# Mutating a minibinder against a Commensalibacter chorismate--pyruvate lyase family protein

The target is a chorismate--pyruvate lyase family protein from Commensalibacter.

Target sequence: MDSCLFNWQKCHRLQKQLSELEIDWLFGEGSLTQRLTLLSNHHFSLAVLSEKETYLREDEYVYLNIASSRKERVREVVLKGHNEPWVYARSVIIPDDKTSDTLIDIGQKPLGAILFTSNHFQRSELEAASYPIHLMPSLYRYDNLWARRSCFTSHQQKILVQEIFLPQFWSQTK

Starting binder: GREKLIEILEEMFEYVDSEPEEISEFYNEHVGEVTDPRDQDIFELAFIVVNMGSKKLMKSILEALQ

Modelled complex:
């Protein structure tokens, strides 16, 4: 049952619904943090809101393909330009010892070393969705929020990154 | 290219316990030096990982670039 209000979609399904500017930022290739740093004329900063092990949302468990009984490390930050909140980011960190049955403690010492040295991180294709206001931190609750997500994977390790663009960001793009 | 990224990331690793403002200043200082899109993705991941304070994940990133 999808009790969350997410409808994560690829770019081609959203092109008629979103402006060119919104598509460019939600689906633009390359580093978001680099783009924000340049946009802020190098007045970029980060504030940590929260970091804890907790249960995930249903859409997060499904996307990461992990059991819904697991607590994972979740970090929430705000990315700022000119000391204004531009992007709320929620990251889920899954270390190598929790990602799959092949990584359960069975003779993993030499295999784990091989796997880490033979792979590098790959980034999944970006998806976007309207982000429900009730899931936002209380200081950053606004209507009509758009989010993007992607997952960085290195064999056993997964880092889900979700970035929610705040109204202050859009207002400065004129 | 990749060699410059590795140098930057090795220096960034020293910031894993630093205040967010210091990490942001480091990132701002080096953002223009990473021009290859694949290297930009790695740099962004490293920035996220350093802000999370994860020495294990940062070591994994550096080892993967070997």
């Amino acid at each position: 049952m999808d009790s969350c209000l997410f409808n994560w979609q690829k770019c081609h399904r959203l092109q008629k619904q979103l402006s060119e500017l919104e598509i460019d930022w939600l689906f633009g290739e390359g580093s978001l943090t680099q783009r924000l740093t340049l946009l802020s004329n190098h007045h970029f900063s980060l504030a940590v809101l929260s970091e804890k092990e907790t249960y995930l949302r249903e859409d997060e468990y499904v996307y990461l393909n992990i059991a819904s009984s697991r607590k994972e490390r979740v970090r929430e930050v705000v990315l700022k330009g000119h000391n204004e909140p531009w992007v709320y980011a929620r990251s889920v960190i899954i270390p190598d010892d929790k990602t799959s049955d092949t990584l359960i403690d069975i003779g993993q010492k030499p295999l784990g070393a091989i796997l880490f040295t033979s792979n590098h991180f790959q980034r999944s294709e970006l998806e976007a969705a309207s982000y429900p206001i009730h899931l936002m931190p209380s200081l950053y609750r606004y209507d009509n929020l758009w989010a993007r997500r992607s997952c960085f994977t290195s064999h056993q390790q997964k880092i889900l990154v979700q970035e929610i663009f705040l109204p202050q960001f859009w207002s400065q793009t004129k | 290219g990749r060699e410059k990224l590795i140098e930057i990331l090795e220096e960034m690793f020293e910031y894993v316990d630093s205040e967010p403002e210091e990490i942001s200043e480091f990132y701002n200082e080096h953002v223009g030096e990473v021009t290859d899109p694949r290297d930009q993705d790695i740099f962004e991941l490293a920035f996220i990982v350093v802000n999370m304070g994860s020495k294990k994940l940062m070591k994994s990133i550096l080892e993967a670039l070997q």

All structures and binding effects here were computed, not measured.

## Round 1: E44R

Binder E44, in helix 3, hydrogen-bonded to target S31 and the L32 backbone and formed a salt bridge with R123. Reversing its charge was computed to be unfavorable. No reliable pose emerged, plausibly because arginine repelled R123 and could not accept the same hydrogen bonds.

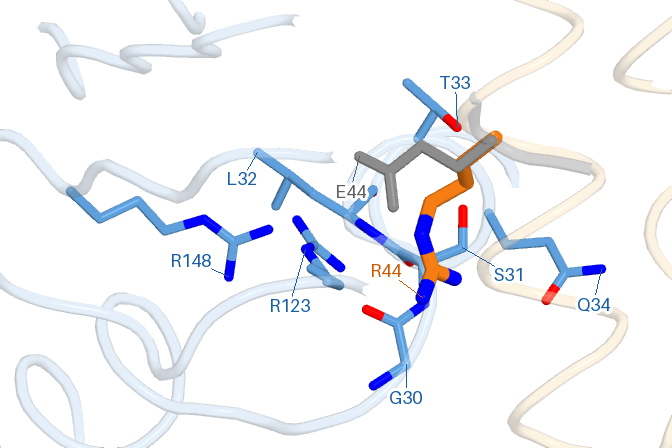
E44R overlaid on the earlier pose near target S31, L32 and R123, with the old side chain gray, the new one orange and target residues blue. Only one of the repeated predictions is pictured each time, with dashes for its possible hydrogen bonds; only those that persist from model to model count as bonds in the text.

## Round 2: F43L + S54D + S60E

Binder F43 grazed target Q34, loop residue S54 brushed R73, and S60 in helix 4 packed against F116. The combination was computed to be strongly favorable and became the running best.

L43 and D54 made no lasting target contact, and E60 only skimmed F121. Binder E44 gained hydrogen bonds to target T33, which may have helped, but no single mutation could be credited.

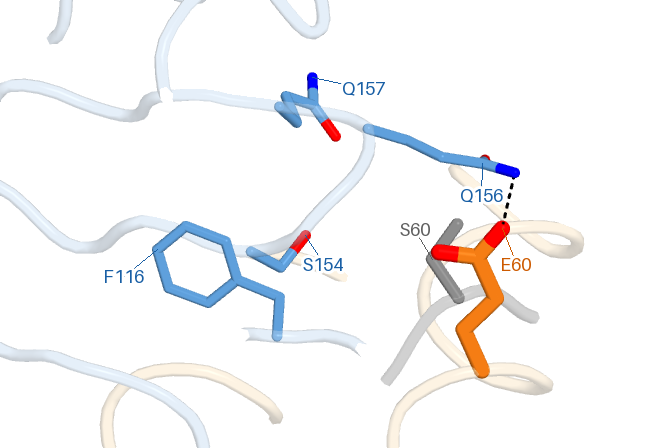
S60E with target F116, S154, Q156 and Q157.

## Round 3: D54V

Binder D54 sat in the loop between helices 3 and 4, with no consistent target partner. Valine there was computed to be highly unfavorable.

It just reached target R73 and I93, while binder Y27 lost its hydrogen bond to T33. The contacts explained little, though a small polar residue may suit this turn better than a branched hydrophobic one.

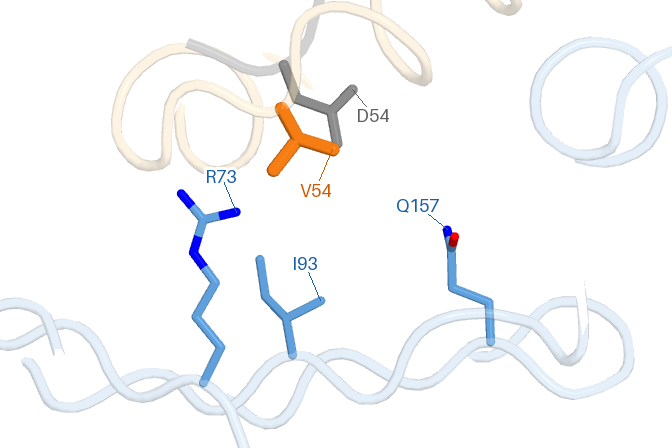
D54V beside target R73, I93 and Q157.

## Round 4: E44Q

In the running best, binder E44 hydrogen-bonded to target S31 and T33, close to the like-charged E163. Swapping acid for amide was computed to be very unfavorable, leaving no dependable pose. Since glutamine is nearly the same shape, the charged carboxylate probably mattered more than any repulsion from E163.

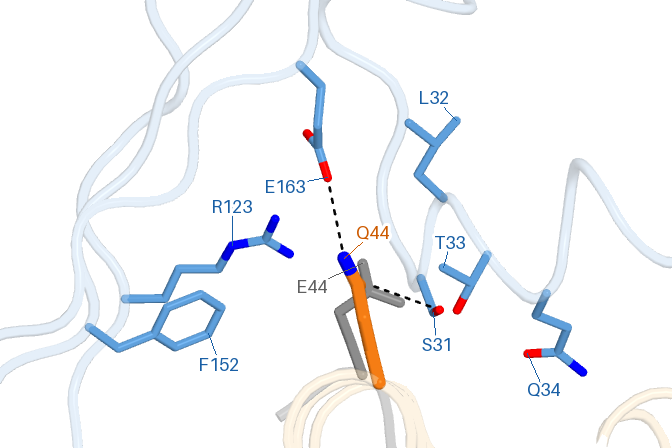
E44Q among target S31, T33, R123 and E163.

## Round 5: D41I

Binder D41, in helix 3, formed a salt bridge with target R123. The calculations rated isoleucine strongly unfavorable. It packed against target G30, R123 and F152, but that apparently could not make up for removing the arginine's charged partner.

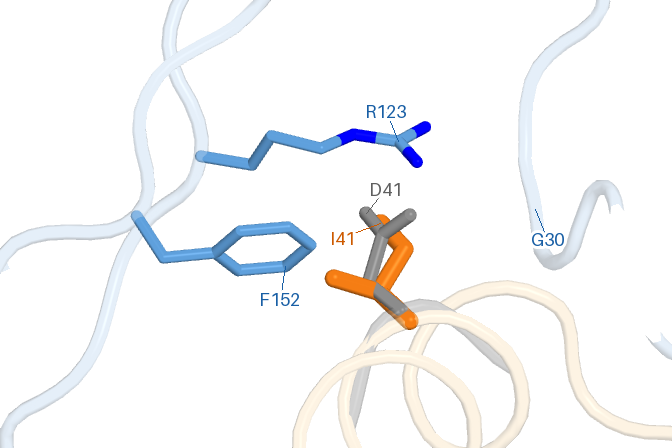
D41I with target G30, R123 and F152.

## Round 6: Q40T + V49M + A64L

Binder Q40 hydrogen-bonded to target Q34, V49 lightly touched I159, and A64 lay against N119 and F121. Together, the mutations were computed to be highly unfavorable.

The binder could not be placed with confidence. Threonine may have fallen short of Q34, or the two larger side chains may have crowded the interface.

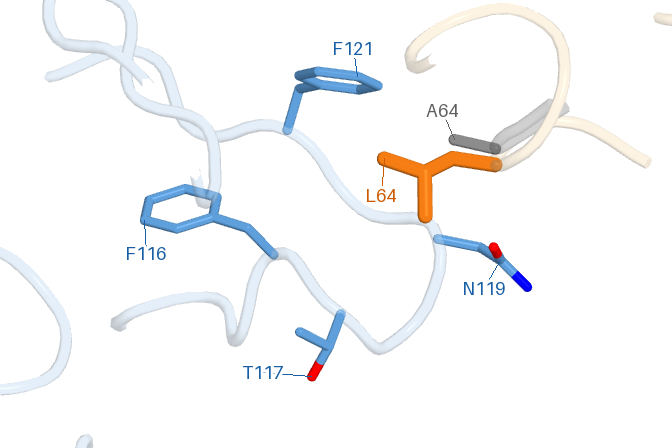
A64L overlaid on the earlier pose near target N119 and F121.

## Round 7: N28D + E44Q + L45I

Binder N28, in helix 2, hydrogen-bonded to the target backbone at H42 and F44. Binder E44 held target S31 and T33, and L45 packed against F121 and F152.

This set was computed to be very unfavorable and gave no trustworthy pose. E44Q had done the same alone, so the other two mutations could not be judged.

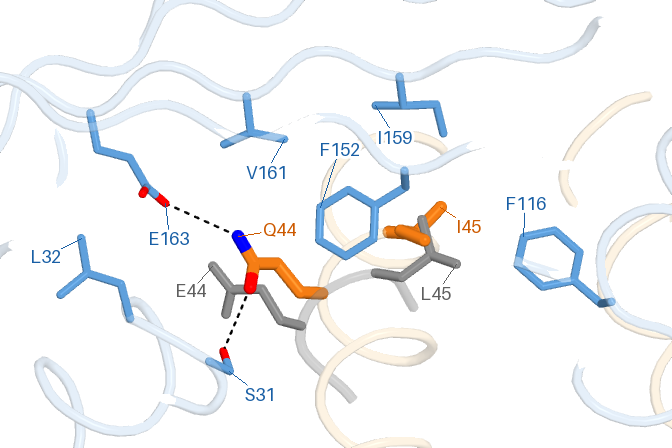
E44Q + L45I near target S31, L32, F116 and F152.

## Round 8: S24A + D41I + E60S

Binder S24 grazed target F44, S45 and L46, D41 paired with R123, and E60 brushed F121. By a wide margin, the result was computed to be unfavorable.

The binder shifted, putting A24 against target S45, I41 against G30, S31 and F121, and S60 against P110. Losing the salt bridge was a likely contributor, as in round 5.

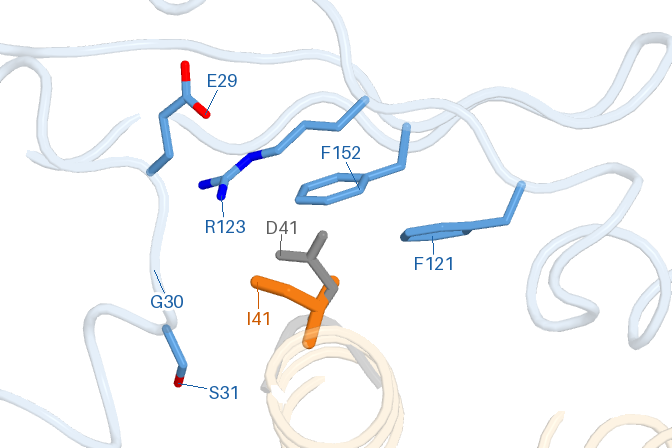
D41I with target G30, S31, F121 and R123.

## Round 9: V31A

Binder V31, in helix 2, packed against target Q34 and T37 and hydrogen-bonded to Q34 through its backbone. Trimming it was computed to be favorable, and V31A joined the running best.

Alanine rested against target T37 and L38, and the backbone of binder G32 picked up a hydrogen bond to Q34. The smaller, helix-friendly residue may have let this segment settle more comfortably.

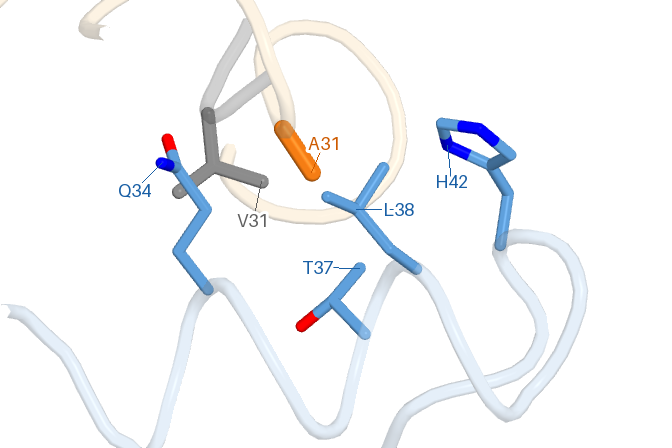
V31A beside target Q34, T37 and L38.

## Round 10: R38E

Binder R38, in helix 3, had no persistent contact with the target. Glutamate was computed to be favorable and was carried forward.

E38 packed against target F116 and hydrogen-bonded to the T117 backbone, while binder Y27 regained its bond to T33. A carboxylate can accept a hydrogen bond from a backbone NH, which probably gave this position a foothold that arginine lacked.

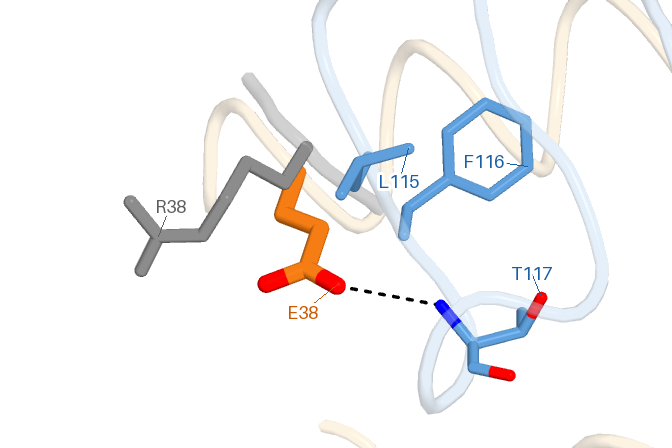
R38E with target L115, F116 and T117.

## Round 11: S24T + N28A + M52N

Binder S24 and N28 hydrogen-bonded to the target backbone, S24 at L46 and N28 at H42 and F44. Binder M52 packed against target I93 and I159. The trio was computed to be strongly unfavorable.

T24 lost the L46 bond, and A28 kept only its own backbone bond to H42. N52 gained a hydrogen bond to target R75 but left I159. Weaker anchoring of helix 2 and poorer hydrophobic packing may both have contributed.

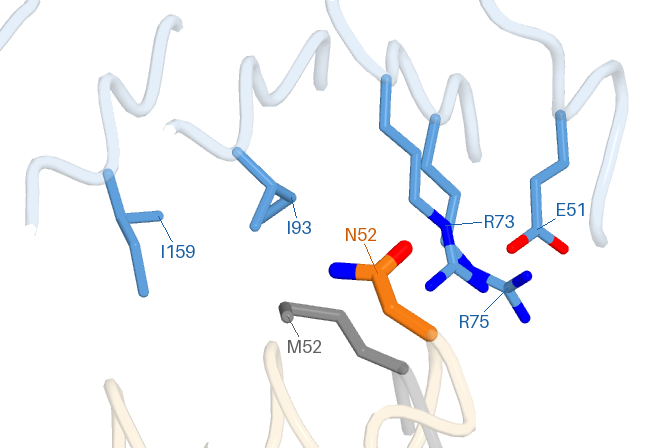
M52N near target R73, R75, I93 and I159.

## Round 12: L57R

Binder L57, in helix 4, packed against target F121 and Q157. Arginine was computed to be highly unfavorable, and no convincing pose remained. A long, charged side chain probably fitted poorly against this partly hydrophobic surface.

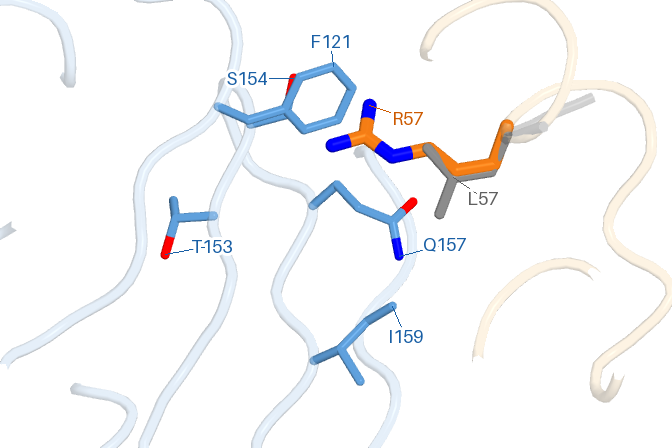
L57R overlaid on the earlier pose near target F121, Q157 and I159.

## Round 13: F47Y

Binder F47, in helix 3, lay against target T33, F44 and L46. Adding a hydroxyl was computed to be very unfavorable.

Tyrosine kept the same neighbors, but binder E38 and L45 lost their packing on target F116. The hydroxyl gained no hydrogen bond to the target, so burying it may have been costly and nudged the helix.

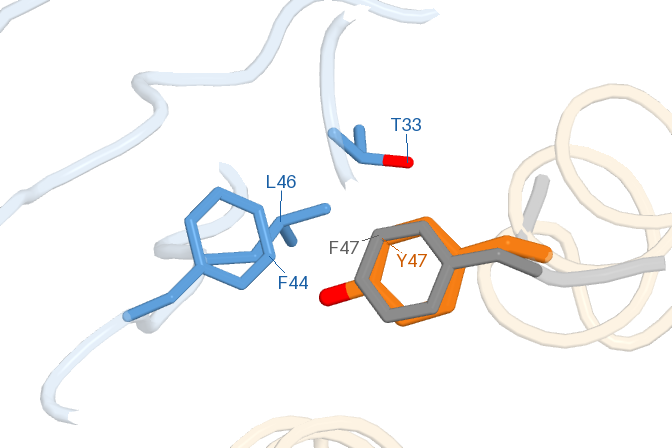
F47Y against target T33, F44 and L46.

## Round 14: E38N + Q40E + L45N

Binder E38 hydrogen-bonded to the target T117 backbone and Q40 to Q34, while L45 packed against F116, F121 and F152. The outcome was computed to be strongly unfavorable, with the pose left uncertain. Placing polar asparagine among phenylalanines was a plausible cause, though it was not tested alone.

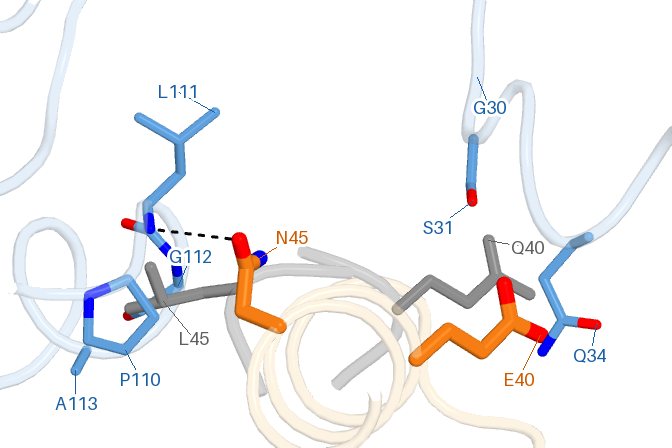
L45N + Q40E with target G30, S31, Q34 and P110.

## Round 15: D41E + L43V + I48F

Binder D41 paired with target R123 and packed against F116. L43 grazed target S31 and Q34, and I48 skimmed F152, I159 and V161. These mutations were computed to be highly unfavorable as a group.

E41 bonded to the target G30 backbone and lost the salt bridge, V43 had no stable contact, and F48 packed against V161. Binder Y27 also lost its bonds to target S31 and T33. Length may matter alongside charge at position 41, though the other mutations clouded that reading.

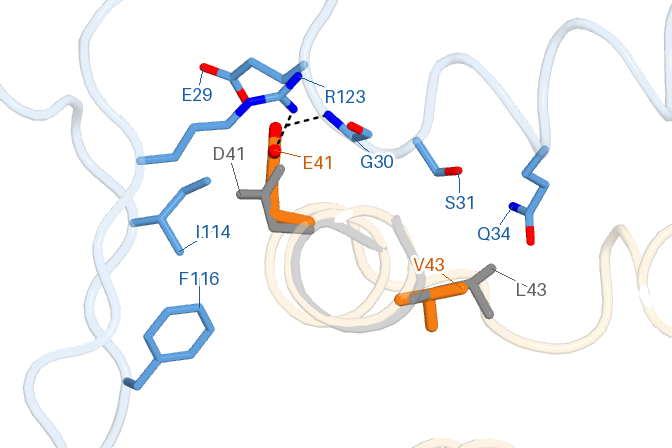
D41E + L43V near target G30, S31, Q34 and R123.

## Round 16: L45A + N51I + M52I

Binder L45 packed against target F116, F121 and F152. The backbones of N51 and M52 bonded to target R75 and R73, and M52 also lay against I93 and I159. A large unfavorable effect was computed.

The backbone bonds survived and I51 added packing on target L46 and R75, but A45 lost F116 and I52 lost I159. Binder Y27 again lost its hydrogen bonds. Thinner hydrophobic coverage may have outweighed the new packing.

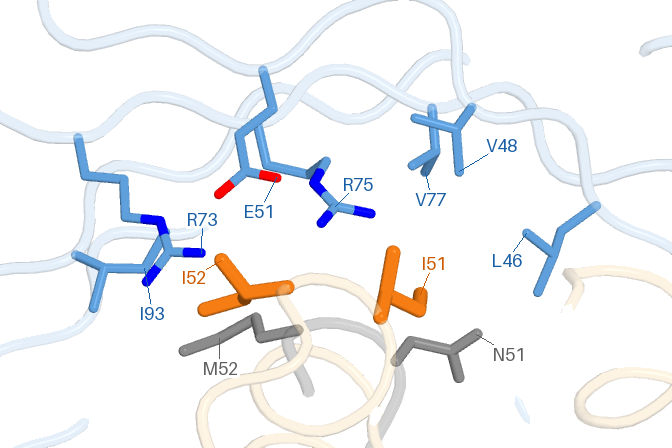
M52I + N51I with target L46, R73, R75 and I93.

## The final design

The best design came from round 10 and carried V31A + R38E + F43L + S54D + S60E. It had a confidently modelled interface and was computed to be far more favorable than the start.

Final binder: GREKLIEILEEMFEYVDSEPEEISEFYNEHAGEVTDPEDQDILELAFIVVNMGDKKLMKEILEALQ

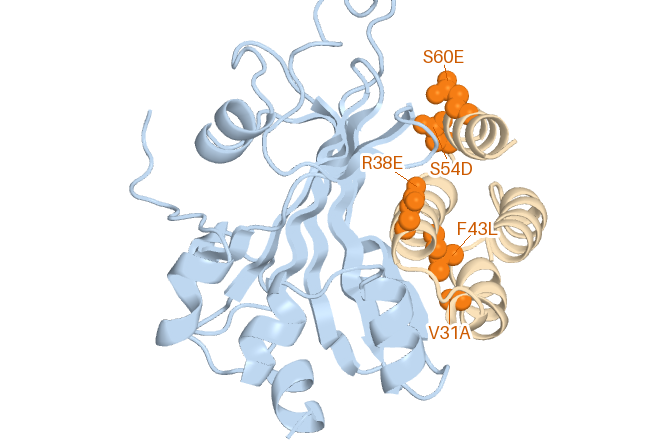
The final complex, with the target pale blue, the binder pale orange and side chains that differ from the start as orange spheres.

## What this target wants

The predictions favor acidic side chains along binder helix 3: E44 at target S31 and T33, D41 opposite R123, and E38 at the T117 backbone. They also favor hydrophobic packing, with binder F47 against target T33, F44 and L46, and L57 against F121. Binder L45 among the target's phenylalanines and M52 on I93 and I159 fit that pattern, although both were only mutated in combinations.

In helix 2, the predictions favor a small residue at 31. The modelled interface also uses polar groups at binder S24, Y27 and N28 to hold target L46, S31, T33, H42 and F44.

The changes to avoid, by these calculations, are removing or reversing the charge at binder 44, isoleucine at 41, a hydroxyl on the ring at 47, valine in the loop at 54, and arginine at 57.